Substitutions in a nanobody directed against ribosomal protein uL30

The target was large ribosomal subunit protein uL30: MTYLVIRVRSDRGVTKKIRDTMAMLNLTKVNHAVLVPKNPSYDGMLQKVKDYVTWGEVETDTISALIRERGKMMGDRPVTDSDVKSNSDHSSIDSLSKAISSGESTTKDVEGMKPVFRLHPPRGSKGWGGIKRAYSVGGALGFRDEGISELAARMF

The starting nanobody, numbered sequentially along its chain, was: EVQLVESGGGLVQPGRSLTLSCAASGFISRDSLLGWYRQAPGKQRELVALIYKSLIVYADSVKGRFTISRDNAKNSIYLQMNSLRPEDTALYYCAKDRRDDPWPRDDDYAYWGQGTQVTVSS

Folding the sequences together gives this model.
Amino acid sequence: MTYLVIRVRSDRGVTKKIRDTMAMLNLTKVNHAVLVPKNPSYDGMLQKVKDYVTWGEVETDTISALIRERGKMMGDRPVTDSDVKSNSDHSSIDSLSKAISSGESTTKDVEGMKPVFRLHPPRGSKGWGGIKRAYSVGGALGFRDEGISELAARMF
Amino acid sequence: EVQLVESGGGLVQPGRSLTLSCAASGFISRDSLLGWYRQAPGKQRELVALIYKSLIVYADSVKGRFTISRDNAKNSIYLQMNSLRPEDTALYYCAKDRRDDPWPRDDDYAYWGQGTQVTVSS
């Protein structure tokens, strides 16, 4: 099981602890996104930064679209099926994405693939909405479960 | 500017089907995100389905019952709604993002239609 985590707010005025956690997640700029395993360690990190990010569980189709649209190799080249085949145990972006969705692989399993996805600001539905309110009350922040795939599609 | 016009709504009995259509006037890029949203009285507008290139995302409440499709030649998108339930009663909106607008001028990142009413009752 894998989360997509997207940075919503800048770190202006944040504590050192929150800034360090964001750095450990590779979320150093607004609209950056990462794929992280669903486990207690990452759940703890996400709770710590919940006022600055949004996240939810993603399935194969969303992960595949994310990699195809925004995945980058070293040198900022787009990721291709050939890159995945040549630099990992997976035969394609789709097979990699299935393994990431199940939690069996991460993007680190592809040699030379960057761990961060740089996304476009959200389109439609008035962009982010409320960046200081939780998703559950109509804002942008925190856990949005299956709503993360809709958001990601608006950010490609 | 793009204008979106929905059609195909109506009053139907539970378990029946409807097809909604959304015709667009103006240019729609192959890279446009298109979708259907709905709003029931007193509730927030919610996602029903999105289409972006080959990616399709459905709300959990409609998955397996609704199908979104796109016809680029007719500049249109559709929503096939099967096995309709009373909780599907809503005003249904077609939406398109603004990524292919050559002169974006405001903070609203989407074009919306006026909506078509779907009412499911016995």

All structures and effects on binding described here were computed rather than measured, and may be in error.

The first candidate carried p.Ala110Phe in CDR3 and was predicted to boost binding. Alanine had touched only target Gly124, whereas the phenyl ring also lay against Arg123, probably covering more of this target loop. Among other shifts, binder Asp108 gained a backbone hydrogen bond with target Gly124, and binder Arg99 bonded to the backbone of target Phe156. This candidate became the incumbent, the design on which further substitutions were made and against which they were judged.

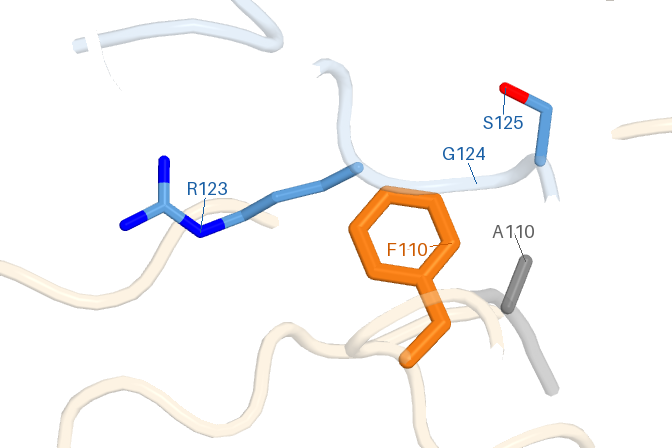
Close-up of p.Ala110Phe, with the old side chain in gray, the new one in orange, and target Arg123, Gly124 and Ser125 in blue. Here and below, any dashes link polar atoms that lie close in one sampled model; the text goes by what most predictions agree on, which may be fewer bonds.

In CDR2, p.Leu50Tyr was predicted to diminish binding greatly. Leucine had rested against Arg154 in a target helix, and with tyrosine the nanobody could not be placed reliably. The larger ring may have fitted poorly against the helix.

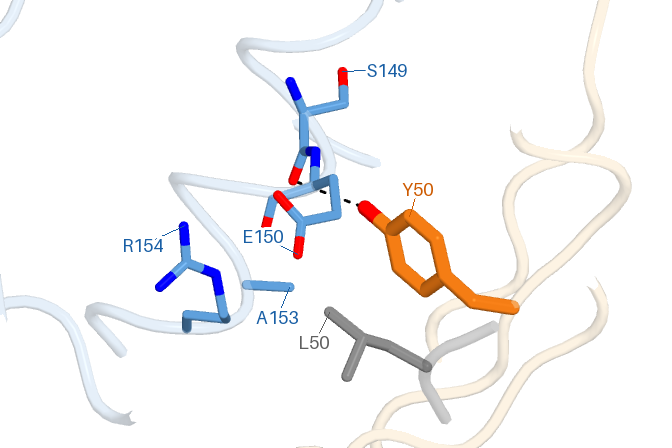
The p.Leu50Tyr substitution beside target Ser149, Glu150, Ala153 and Arg154.

With p.Leu33Arg in CDR1, predicted binding was sharply diminished. This leucine had also leaned on target Arg154, and the candidate yielded no dependable complex. Repulsion between the two arginines was a plausible cause.

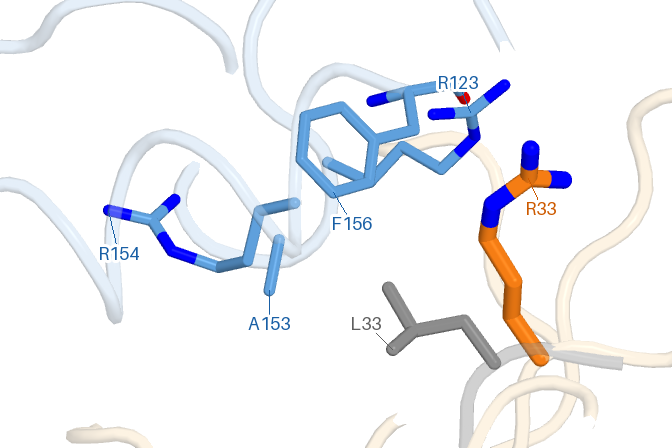
Target Arg123, Ala153, Arg154 and Phe156 around p.Leu33Arg.

The CDR3 substitution p.Asp97Gln was predicted to diminish binding severely. Aspartate had only grazed target Arg123, yet its replacement left the binding geometry uncertain. Its negative charge, which glutamine lacks, may have complemented the arginine without needing close contact.

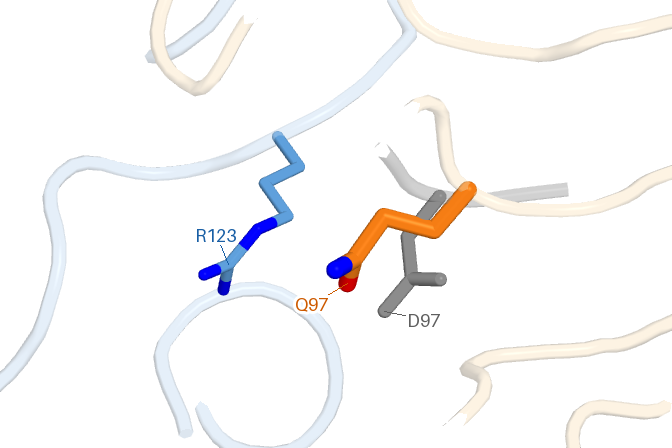
The p.Asp97Gln substitution with target Arg123.

Next, p.Phe110Glu greatly diminished predicted binding. Glutamate still touched target Gly124 but no longer lay against Arg123, and the hydrogen bonds from binder Arg99 and Asp108 disappeared. Despite the nearby positive charge, this position seemed better served by a broad nonpolar face than by an acid, and Phe110 was retained.

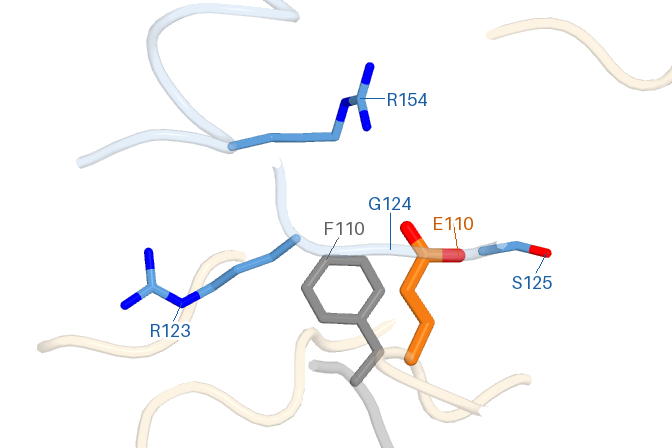
View of p.Phe110Glu with target Arg123, Gly124, Ser125 and Arg154.

For p.Val57Lys in CDR2, the prediction was a boost in binding. Lysine preserved valine's contacts with target Ser149 and Glu150 while adding a salt bridge to Asp61 and a hydrogen bond to Thr62. Its long chain and terminal charge apparently allowed it to span neighboring target helices. The candidate became the incumbent.

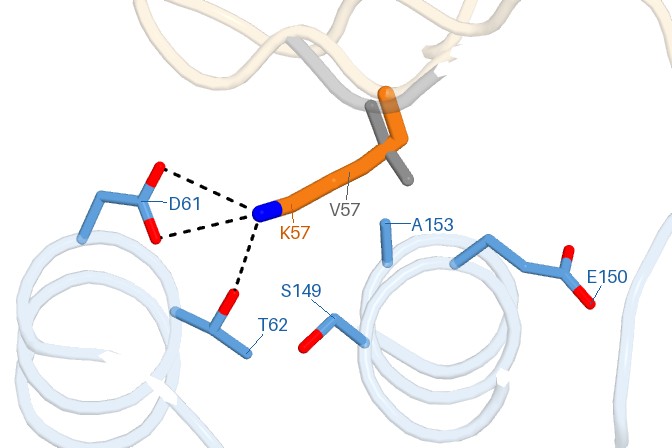
The p.Val57Lys substitution among target Asp61, Thr62, Ser149, Glu150 and Ala153.

The candidate bearing p.Leu33Val was predicted to have much diminished binding. Leucine had reached target Arg154, but valine merely brushed Arg123 and Ala153, and added packing by binder Leu55 and Asp97 did not compensate. Together with the arginine result, this suggested that position 33 needed both nonpolar character and sufficient reach.

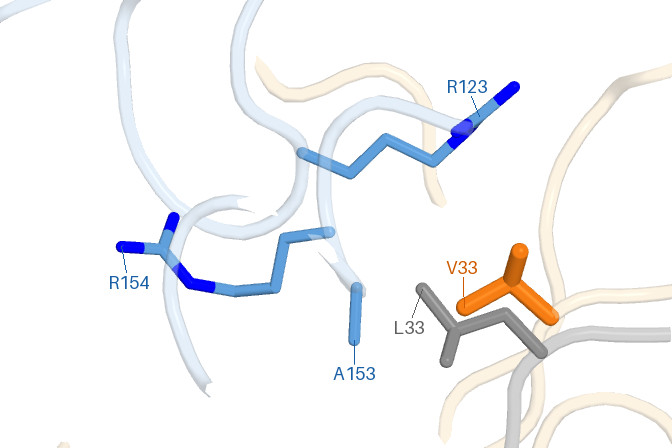
Close-up of p.Leu33Val with target Arg123, Ala153 and Arg154.

In CDR3, p.Tyr109Trp left predicted binding essentially unchanged. Both rings lay against target His120, Pro121 and Arg123, and tryptophan extended to Gly127 without evident benefit. The position appeared to accept either aromatic residue, and the incumbent kept its tyrosine.

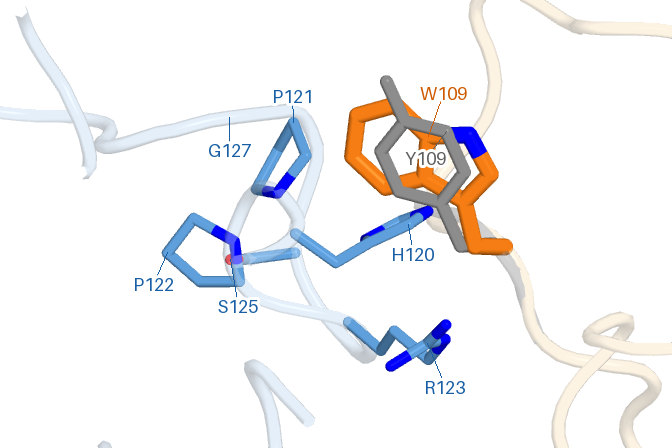
The p.Tyr109Trp substitution beside target residues including His120, Pro121, Arg123 and Gly127.

At the adjacent position, p.Asp108Leu was predicted to boost binding. Aspartate had sat against target Gly124 and Ser125, whereas leucine nestled against Pro121 and Lys126, kept the backbone hydrogen bond with Gly124 and formed another with Ser125. The proline ring and the hydrocarbon stem of lysine probably offered a suitable nonpolar surface. Binder Tyr109 gave up its contacts with target His120 and Pro121, while binder Asp97 and Arg99 settled against target Arg123. Leu108 joined Lys57 and Phe110 in the incumbent.

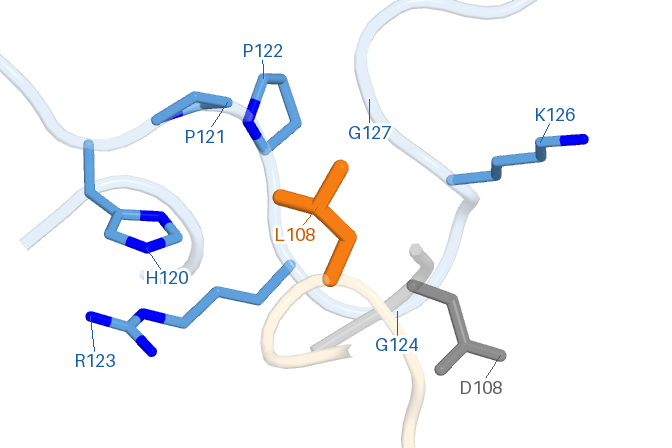
View of p.Asp108Leu with target residues including Pro121, Arg123, Gly124 and Lys126.

Introducing p.Lys57Asn strongly diminished predicted binding. Lysine had engaged target Asp61, Thr62 and Ser149, but no trustworthy arrangement emerged with asparagine. A short, neutral amide could not reproduce the salt bridge, which may have contributed to the loss.

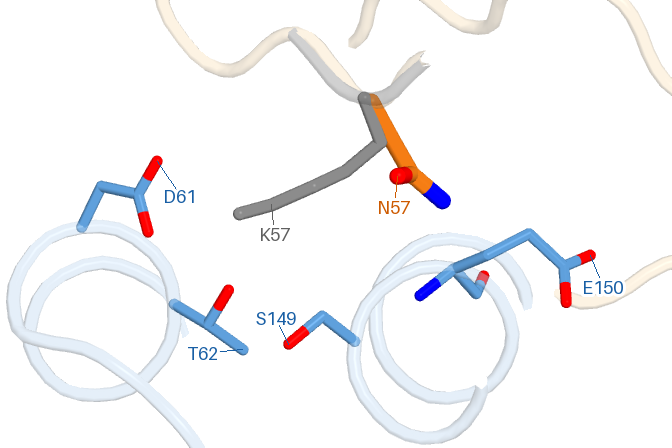
The p.Lys57Asn variant laid onto the earlier design's pose, with target Asp61, Thr62, Ser149 and Glu150.

At the same position, p.Lys57His was predicted to diminish binding greatly as well. The complex was again too uncertain for contacts to be assigned. Histidine is shorter than lysine and mostly uncharged at neutral pH, so it was presumably a poor partner for target Asp61. Since valine had supported a defined complex in earlier designs, side-chain shape probably mattered alongside charge.

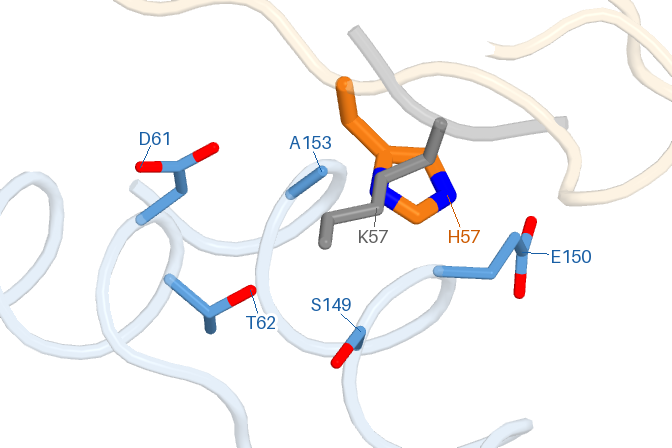
Target Asp61, Thr62, Ser149, Glu150 and Ala153 around p.Lys57His.

The CDR3 substitution p.Trp103Leu made no appreciable difference to predicted binding. Neither residue maintained contact with the target, consistent with a position outside the interface, and the incumbent stood.

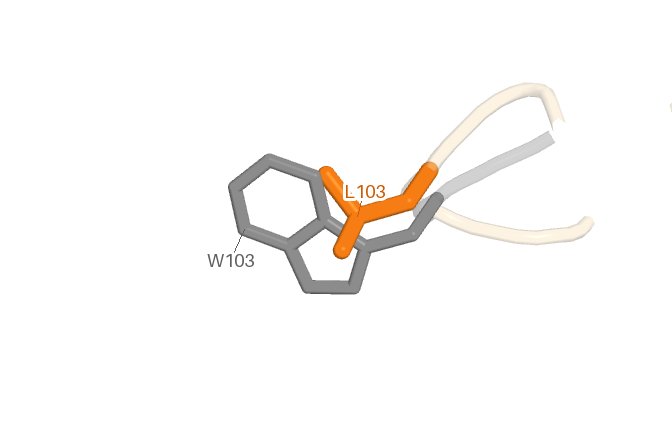
Close-up of p.Trp103Leu, with no target residue near enough to be drawn.

With p.Leu108Glu, binding was predicted to diminish. Glutamate kept the backbone bond with target Gly124 and touched Ser125, but lost the backbone bond with Ser125 and the packing against Pro121 and Lys126. Binder Asp107 also lost its hydrogen bond to target His120, and a new salt bridge between binder Lys57 and target Glu59 did not offset these changes. Both acids had thus fared worse than leucine, supporting a nonpolar preference here.

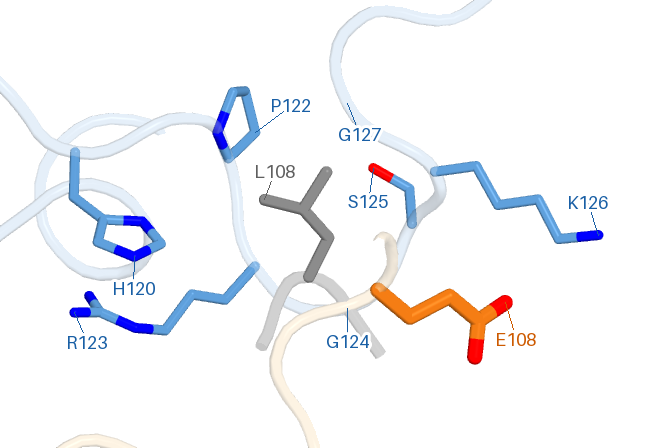
The p.Leu108Glu substitution beside target residues including His120, Gly124, Ser125 and Lys126.

In CDR2, p.Tyr52Lys was predicted to diminish binding steeply. Tyrosine had hydrogen-bonded to target Glu69 and lain against both Glu69 and Phe156, whereas lysine offered only a salt bridge to Glu69. Binder Leu50, Lys53 and Asp107 also lost contacts. The charge pair apparently could not replace the fit of the aromatic ring.

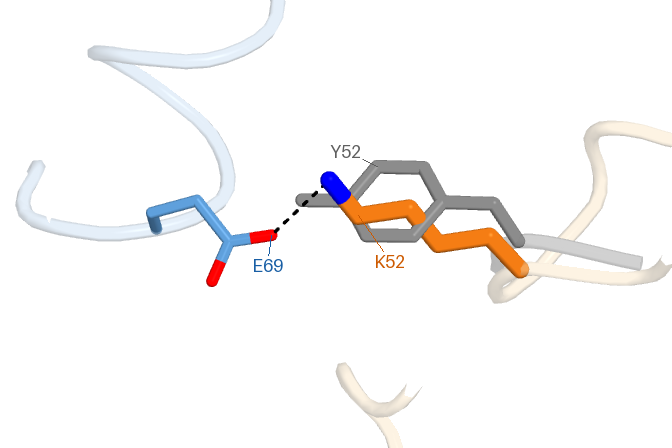
The p.Tyr52Lys substitution and target Glu69, with the old binder laid onto the new pose.

When p.Leu50Tyr was made in the incumbent now carrying Lys57 and Leu108, predicted binding was again greatly diminished. Leucine had contacted target Glu150 and Arg154; tyrosine contacted Glu150 and Ala153 and hydrogen-bonded to the backbone of Ser149. Meanwhile, binder Lys57 lost its hydrogen bond to target Thr62 and its contact with Ser149, suggesting that the ring was accommodated at a neighbor's expense.

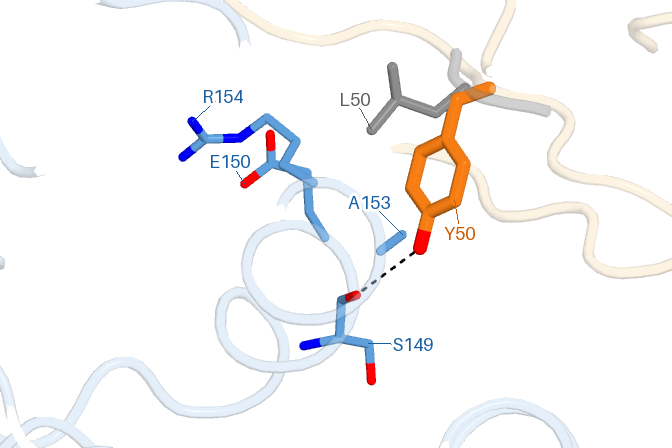
View of p.Leu50Tyr with target Ser149, Glu150, Ala153 and Arg154.

The charge reversal p.Arg99Glu in CDR3 was predicted to diminish binding severely. Binder Arg99 had lain against target Arg123 despite their like charges, yet glutamate gave no reliable placement on the target. The contacts did not explain why relieving an apparent repulsion was so costly.

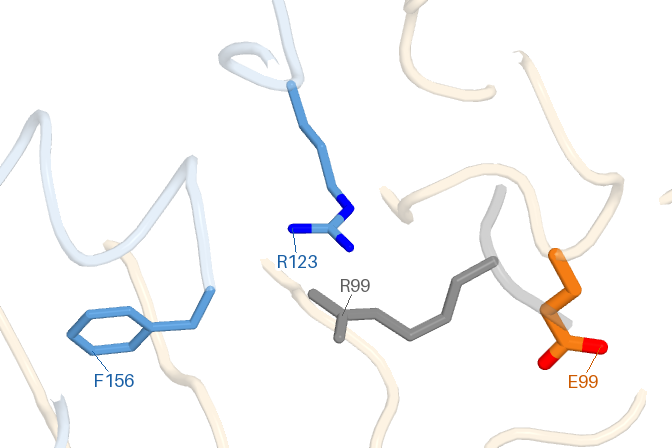
The p.Arg99Glu substitution with target Arg123 and Phe156.

The best design overall combined p.Val57Lys, p.Asp108Leu and p.Ala110Phe, which together were predicted to boost binding greatly over the starting nanobody. Its interface was modelled with confidence, and its sequence was: EVQLVESGGGLVQPGRSLTLSCAASGFISRDSLLGWYRQAPGKQRELVALIYKSLIKYADSVKGRFTISRDNAKNSIYLQMNSLRPEDTALYYCAKDRRDDPWPRDDLYFYWGQGTQVTVSS

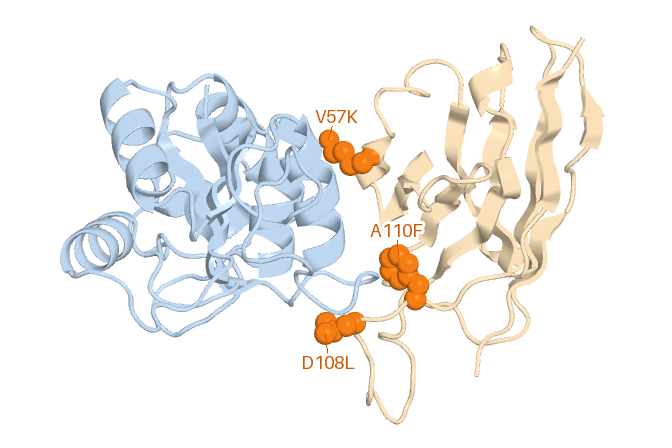
The final complex, with the target in pale blue, the binder in pale orange, and side chains that differ from the start as orange spheres.

Against the target's helices, the predictions favored closely fitted side chains from CDR1 and CDR2. Leucine was preferred at binder positions 33 and 50, where it met target Arg154, and tyrosine at position 52, against target Glu69 and Phe156. Position 57 did best with a long, positively charged lysine reaching target Asp61 and Thr62. Binder Lys53 paired with target Glu69, and binder Leu47 and Leu55 added packing, although these positions were not varied.

Along the target loop from His120 to Gly127, the predictions favored nonpolar CDR3 side chains accompanied by backbone hydrogen bonds: leucine at binder position 108, phenylalanine at 110, and either tyrosine or tryptophan at 109. They also favored keeping binder Asp97 and Arg99 beside target Arg123. They disfavored arginine or valine at binder position 33, tyrosine at 50, lysine at 52, asparagine or histidine at 57, and glutamine at 97. Opposite charge alone was a poor guide, since glutamate at binder position 99, 108 or 110 diminished predicted binding even though the target loop was basic.